# Substitutions in a minibinder for the manganese transport regulator

The binder covers a largely helical surface in the C-terminal half of the manganese transport regulator from Bacillales, where aromatic and aliphatic side chains lie among charged ones. It is a 69-residue minibinder that lays two helices across this surface.

Target sequence: MPTPSMEDYLEKIYLSIQQKGYARSVDIASSLNVLPSSVTKMMQKLDEEGFGIYEKYRGFVLTDKGTAIAKKLVEKHEMLEDFLKMIGVQDKNIYEEVEKLEHYISKETSLCLSTLIDFFEENPSVRKQYLQFRNKKM

Starting binder sequence: MTLEERLEELEEMRAVTYIFFENAQDMQAQAIADGDKELKKVAQSEGDNLRILLLFIDKQIEEVKKEMQ

A model of the two together, with the target as the first chain:
């Protein structure tokens, strides 16, 4: 399993390729708020671990192994966002909280979140009661 | 849905929520051990949110049990 730092890079690289068709070191450095030299070192590590590879015309791309991991990380990120929204966390806090949480929640645990999300979606009156209850406790 | 089916659903919801609560507690313990103040803050916030959700589920369970009497 990649480290939390490696996971951040895999996720950002995957999203960049999905959105732009490529992953440039300067763009990754900007999105992670790190130095371009740090991105270069991490890309070398990702290559060594079999998650990415340099191609002559496409630049740094993810292998099938790296892509599979990155896709699951993006899916976990989206599920955590949905969960926090469902339980009433303010939108302005969601991105930052998910960025911290996603590395400490297993895939199996994140799949259990779908049960909670489905429950509130199927029972909107119960969700409304919960949100009122939460507001009283805060 | 019967009251018995509703209770079973609430018990399942509680079990799932408790797993997340334990994860938040584990994250907090790890953050303390590592001296990671930002992770500690996030773990504590998540634990607080889950504690409130657990209290709500417990209240719902008690209300269903009262109706079953």
């Amino acid at each position: 399993m990649p480290t939390p730092s490696m996971e951040d890079y895999l996720e950002k690289i995957y999203l960049s390729i999905q959105q732009k068709g490529y992953a440039r070191s300067v763009d990754i450095a900007s999105s992670l708020n790190v130095l371009p030299s740090s991105v270069t070192k991490m890309m070398q590590k990702l290559d060594e671990e079999g998650f990415g590879i340099y191609e002559k015309y496409r630049g740094f791309v993810l292998t099938d192994k790296g892509t599979a991991i990155a896709k699951k990380l993006v899916e976990k990120h989206e599920m955590l966002e949905d969960f926090l929204k469902m339980i009433g966390v303010q939108d302005k806090n969601i991105y930052e909280e998910v960025e911290k949480l996603e590395h400490y929640i297993s895939k199996e645990t994140s799949l259990c979140l779908s049960t909670l999300i489905d429950f509130f979606e199927e029972n909107p009156s119960v969700r409304k009661q919960y949100l009122q209850f939460r507001n009283k406790k805060m | 849905m019967t009251l018995e089916e509703r209770l079973e659903e609430l018990e399942e919801m509680r079990a799932v929520t408790y797993i997340f609560f334990e994860n938040a507690q584990d994250m907090q313990a790890q953050a303390i051990a590592d001296g990671d103040k930002e992770l500690k803050k996030v773990a504590q916030s998540e634990g607080d949110n889950l504690r409130i959700l657990l209290l709500f589920i417990d209240k719902q369970i008690e209300e269903v049990k009262k109706e079953m009497q």

All structures and binding effects here come from computation and have yet to be checked by experiment. Each design is compared with the parent sequence, meaning the best one up to that point.

## Ile52→Tyr

Problem: What does Ile52→Tyr do in the binder's second helix?

Solution: The design is predicted to bind far worse. Ile52 rests against target Phe133, Arg134 and Lys137, whereas the tyrosine variant cannot be placed reliably. The rigid, bulky ring may fit poorly among these neighbours.

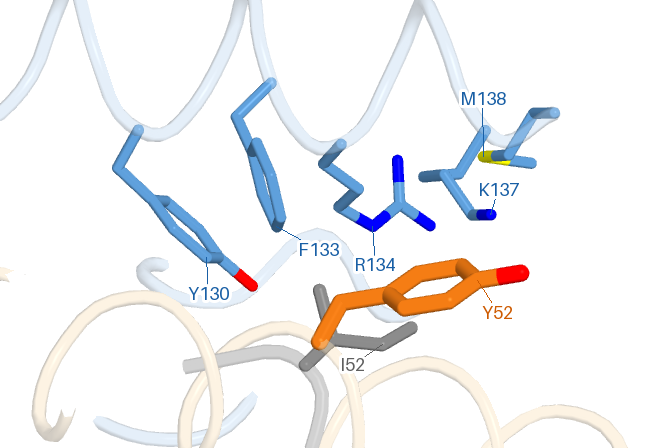
Ile52→Tyr, with the old side chain in gray, the new one in orange, and target residues including Phe133, Arg134 and Lys137 in blue. Each close-up shows one of several predicted models, with close polar atoms joined by dashes; some don't hold up in repeat predictions, and the text doesn't count them.

## Glu38→Leu/Asn49→Tyr

Problem: How does the second helix respond to Glu38→Leu/Asn49→Tyr?

Solution: This pair scores far below the parent sequence. Glu38 only grazes target Lys100, while Asn49 hydrogen-bonds to target Arg134. Losing that bond or crowding its site could be responsible, but the new binding mode is uncertain and the two effects cannot be separated.

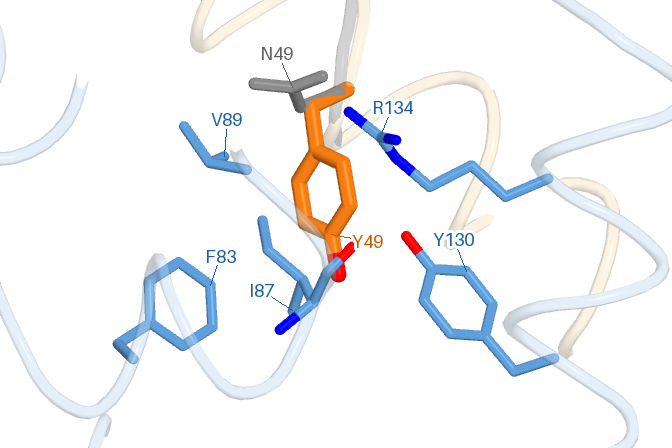
Asn49→Tyr beside target Ile87, Val89 and Arg134.

## Leu53→Phe

Problem: What follows from Leu53→Phe in the second helix?

Solution: The design underperforms in silico. Leu53 contacts target Phe120 and Tyr130. Phenylalanine keeps both and adds target Ile87, while binder Lys59 reaches target Phe133. These extra contacts do not explain the decline, though the ring may fit less comfortably than leucine.

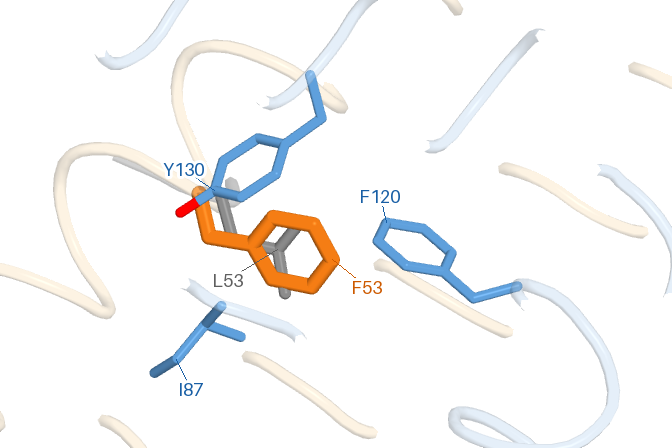
Leu53→Phe among target Ile87, Phe120 and Tyr130.

## Ile52→Leu

Problem: How does Ile52→Leu, an exchange of isomers, compare?

Solution: It is predicted to bind better and becomes the parent sequence. Leucine keeps the contact with target Lys137 and trades target Phe133 and Arg134 for Met138. Branching farther from the backbone may suit the helix and this surface. The gain comes even though binder Glu38 now approaches the like-charged target Glu96.

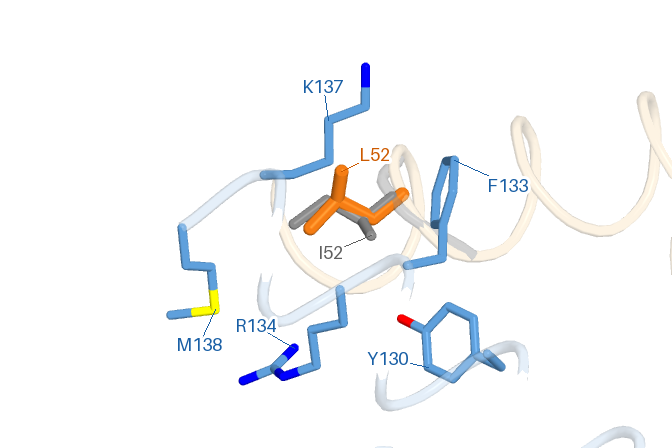
Ile52→Leu with target Phe133, Arg134, Lys137 and Met138.

## Leu53→Gly

Problem: What is the effect of Leu53→Gly in the second helix?

Solution: Predicted binding is far worse. In the parent sequence, Leu53 nestles against target Phe83, Phe120 and Tyr130; with glycine, no dependable complex emerges. Removing the side chain probably leaves this aromatic patch unfilled and may also loosen the helix.

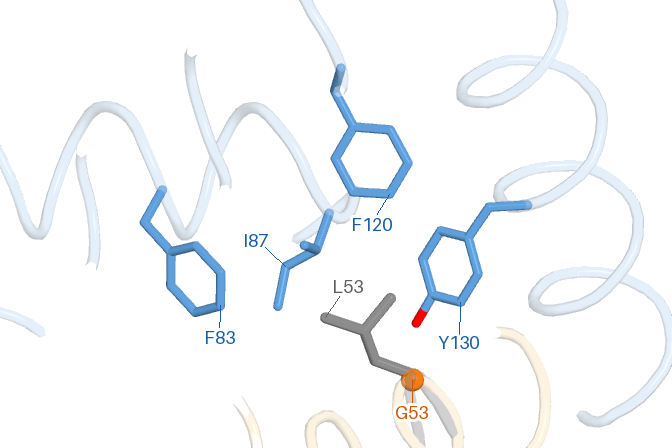
Leu53→Gly next to target Phe83, Phe120 and Tyr130.

## Glu12→Arg/Leu53→Ile

Problem: Where does Glu12→Arg/Leu53→Ile, with one substitution in each helix, rank?

Solution: It scores far below the parent sequence. Glu12 lies against target Thr115 and Leu53 against the target's aromatic patch, but the variant's placement is unresolved. Either the charge reversal or isoleucine's different branching could be the cause.

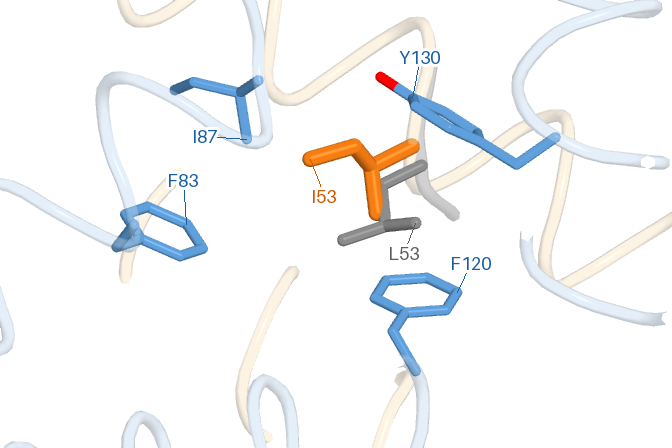
Leu53→Ile with target Phe83, Ile87, Phe120 and Tyr130.

## Leu50→Gly/Phe56→Asn

Problem: What happens with Leu50→Gly/Phe56→Asn, both in the second helix?

Solution: The design underperforms by a wide margin in silico. Leu50 meets target Phe83, and Phe56 sits among target Val126, Gln129, Tyr130 and Phe133. The variant has no well-defined position on the target, plausibly because glycine and a small amide cannot replace that much nonpolar surface.

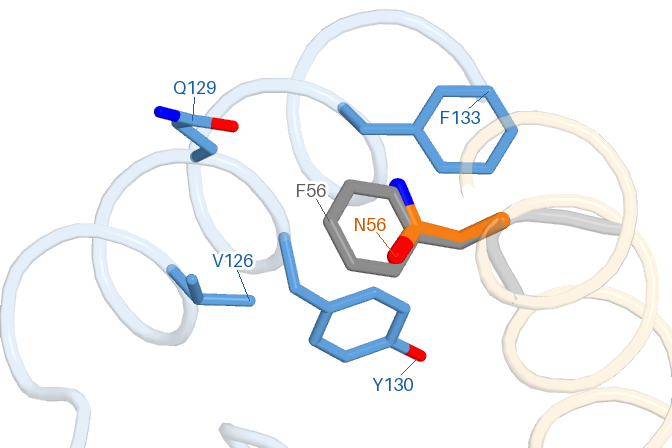
Phe56→Asn facing target Val126, Gln129, Tyr130 and Phe133.

## Val16→Trp/Asn49→Gln

Problem: How does Val16→Trp/Asn49→Gln, which enlarges a side chain on each helix, fare?

Solution: It is predicted to bind much worse. Val16 contacts target Cys112 and Leu116, while Asn49 touches target Ile87 and hydrogen-bonds to target Arg134. The new contacts are too uncertain to read. Tryptophan may be too large for valine's space, though this pair alone cannot establish that.

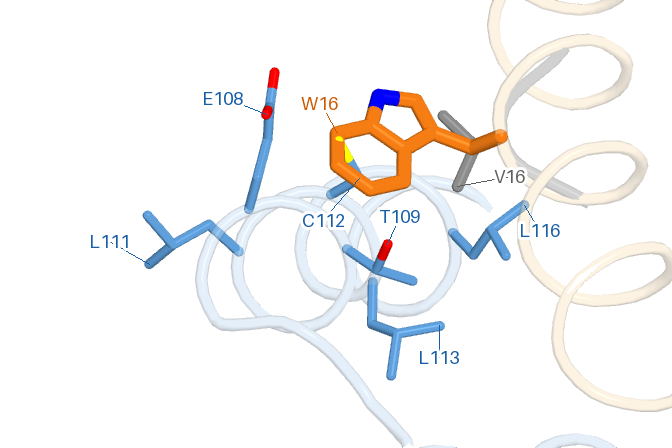
Val16→Trp near target Cys112, Leu113 and Leu116.

## Met13→Val/Val42→Ile

Problem: What comes of Met13→Val/Val42→Ile, a nonpolar exchange on each helix?

Solution: The design outperforms the parent sequence in silico, and both substitutions are carried forward. Val13 retains methionine's contacts with target Leu116 and Phe119. Ile42 keeps target Glu97 and Lys100 but loses Leu101, and binder Val16 gains target Thr115. These modest shifts neither clearly explain the gain nor assign it to one substitution.

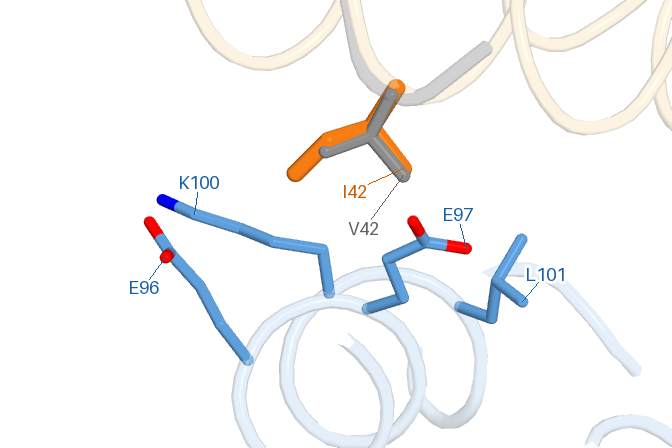
Val42→Ile alongside target Glu97, Lys100 and Leu101.

## Ile19→Met/Leu39→Lys

Problem: How does Ile19→Met/Leu39→Lys, spanning both helices, compare?

Solution: This design scores far below the parent sequence. Ile19 only brushes target Thr109, whereas Leu39 leans on target Tyr104. No trustworthy arrangement is found for the variant. Putting a charge in place of leucine's nonpolar contact is a plausible cause, but methionine may contribute.

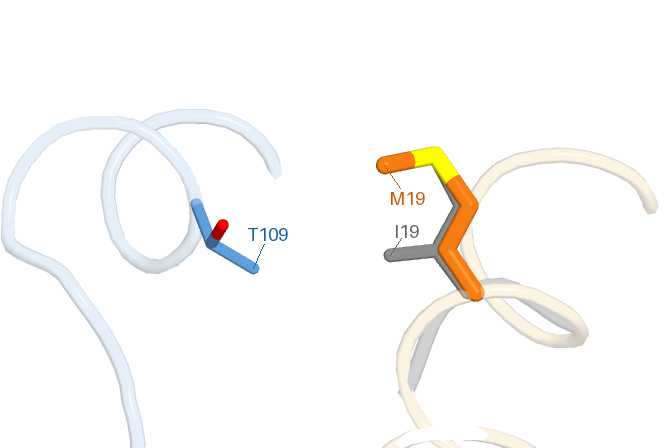
Ile19→Met near target Thr109.

## Phe20→Asn/Asn49→Glu

Problem: What does Phe20→Asn/Asn49→Glu do across the two helices?

Solution: Much worse binding is predicted. Phe20 covers target Ile105, Thr109 and Leu113, and Asn49 hydrogen-bonds to target Arg134. Glutamate could in principle pair with that arginine, but the variant finds no convincing placement. Burying an amide at binder position 20 or a charge at 49 may be costly.

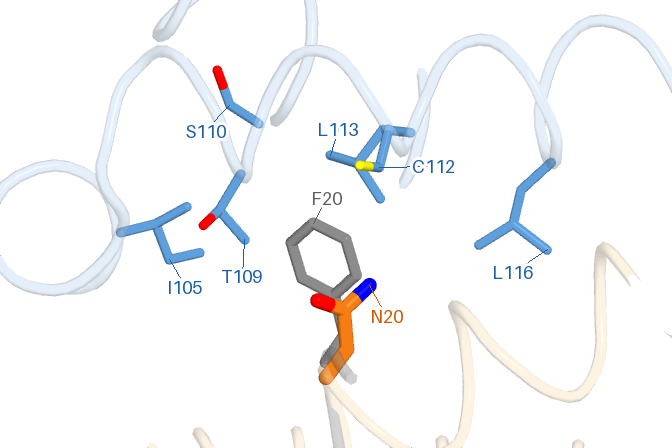
Phe20→Asn with target Ile105, Thr109 and Leu113.

## Phe20→Ala/Glu46→Leu

Problem: What results from Phe20→Ala/Glu46→Leu, in the first and second helices respectively?

Solution: The pair scores above the parent sequence and replaces it. Ala20 makes only light contact with target Thr109, Cys112 and Leu113. Leu46 keeps glutamate's contact with target Leu101 while removing a negative charge near target Glu97, which may relieve repulsion.

The first helix's contacts also shift: Thr17 gains target Leu116 as Val13 and Val16 lose it, and Ile19 gains target Glu108 and Cys112. The smaller alanine may let the helix settle differently, but neither substitution is tested alone.

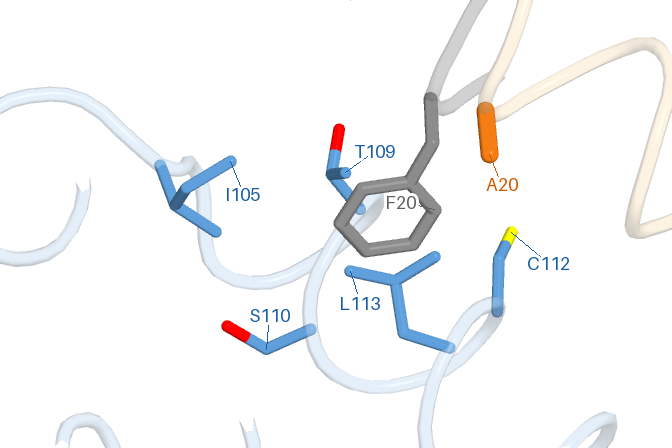
Phe20→Ala beside target Ile105, Thr109, Cys112 and Leu113.

## Lys41→Arg/Leu46→Ala

Problem: How does the second helix take Lys41→Arg/Leu46→Ala?

Solution: The design is predicted to bind worse. Lys41 has no lasting partner on the target, whereas Arg41 forms a salt bridge with target Glu96. Ala46, however, scarcely reaches target Leu101. Binder Asn23 also loses its hydrogen bond to target Glu108, while binder Val16 regains target Leu116. The losses appear to outweigh the additions.

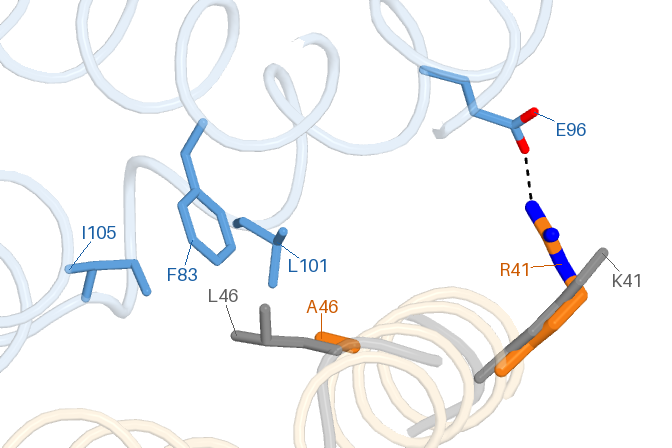
Lys41→Arg/Leu46→Ala with target Phe83, Glu96, Leu101 and Ile105.

## Glu9→Arg/Gln60→Glu

Problem: What is the effect of Glu9→Arg/Gln60→Glu, which alters the charge of each helix?

Solution: The design scores about level with the parent sequence, which is retained. Arg9 keeps the contact with target Phe119 and turns a like-charge approach to target Glu122 into a salt bridge. Glu60 loses glutamine's hydrogen bond to target Gln129. The effects may cancel, or both may be small.

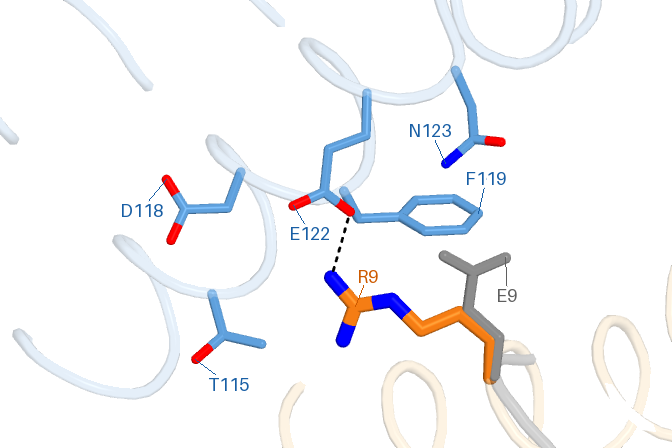
Glu9→Arg near target Phe119 and Glu122.

## Thr17→Arg/Leu52→Phe

Problem: Where does Thr17→Arg/Leu52→Phe, with a larger residue on each helix, rank?

Solution: It underperforms heavily in silico. Thr17 contacts target Leu116, and Leu52 now lies against target Tyr130, Phe133, Arg134 and Lys137. The variant adopts a different pose in which neither new side chain keeps hold of the target. Either may be too bulky for the original arrangement.

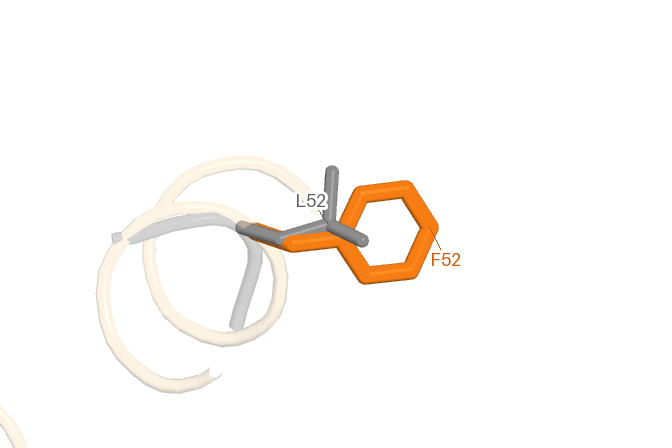
Leu52→Phe, with the old and new binders superimposed.

## Asn49→Gln

Problem: What does Asn49→Gln do on its own?

Solution: Predicted binding is essentially unchanged, and Asn49 stays. Glutamine preserves the contact with target Ile87 and the hydrogen bond to target Arg134, and adds target Val89. This tolerance points to tryptophan as the likely difficulty in Val16→Trp/Asn49→Gln, although that design has a different parent sequence.

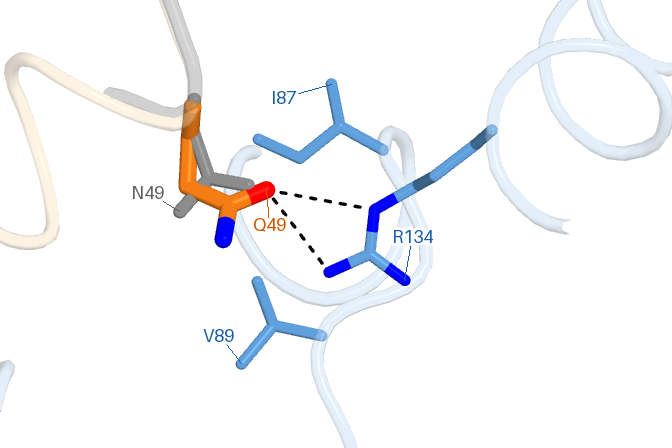
Asn49→Gln among target Ile87, Val89 and Arg134.

## Gln60→Glu

Problem: How does Gln60→Glu, late in the second helix, fare by itself?

Solution: It roughly matches the parent sequence in silico and is not kept. The hydrogen bond to target Gln129 gives way to a glancing contact, so that bond seems to matter little. By extension, the salt bridge in Glu9→Arg/Gln60→Glu probably adds little too, perhaps because water competes for these polar groups.

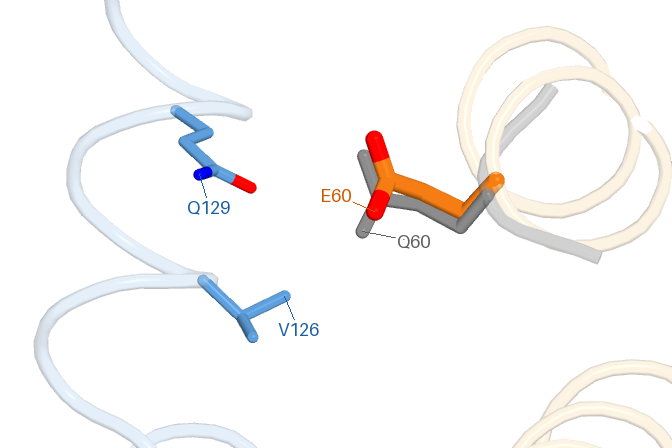
Gln60→Glu beside target Val126 and Gln129.

## The resulting design and the target's preferences

The best design in the series carries Met13→Val/Phe20→Ala/Val42→Ile/Glu46→Leu/Ile52→Leu. It is predicted to bind far better than the starting sequence, and its interface is modelled with confidence.

Final binder sequence: MTLEERLEELEEVRAVTYIAFENAQDMQAQAIADGDKELKKIAQSLGDNLRLLLLFIDKQIEEVKKEMQ

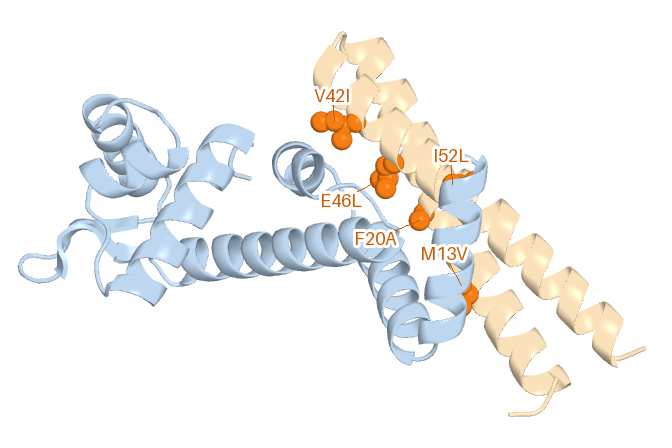
The whole final complex, with the target in pale blue, the binder in pale orange and the side chains that differ from the start as orange spheres.

The predictions favor closely fitted nonpolar side chains along the binder's second helix. Leu50, Leu53 and Phe56 cover the target's aromatic patch of Phe83, Phe120, Tyr130 and Phe133. Leucine outperforms isoleucine and tyrosine at binder position 52, and phenylalanine and glycine at 53. Earlier in that helix, Leu39, Ile42 and Leu46 cover target Lys100, Leu101 and Tyr104, although support for these choices comes from paired substitutions.

On the first helix, the favored design has compact residues at positions 13, 16, 17 and 20, facing the target helix that bears Thr109, Cys112, Leu116 and Phe119. At binder position 49, either asparagine or glutamine can supply a neutral hydrogen-bonding partner for target Arg134.

The predictions argue against aromatic rings at binder positions 52 and 53 and against glycine at 53. Less directly, they disfavor stripping the nonpolar side chains from 50 and 56, adding much bulk at 16, 17 or 49, and placing a charge at 39 or 46. Neither design with an added salt bridge scores above its parent sequence, so the modelled interface appears to reward nonpolar fit more than extra charge pairs.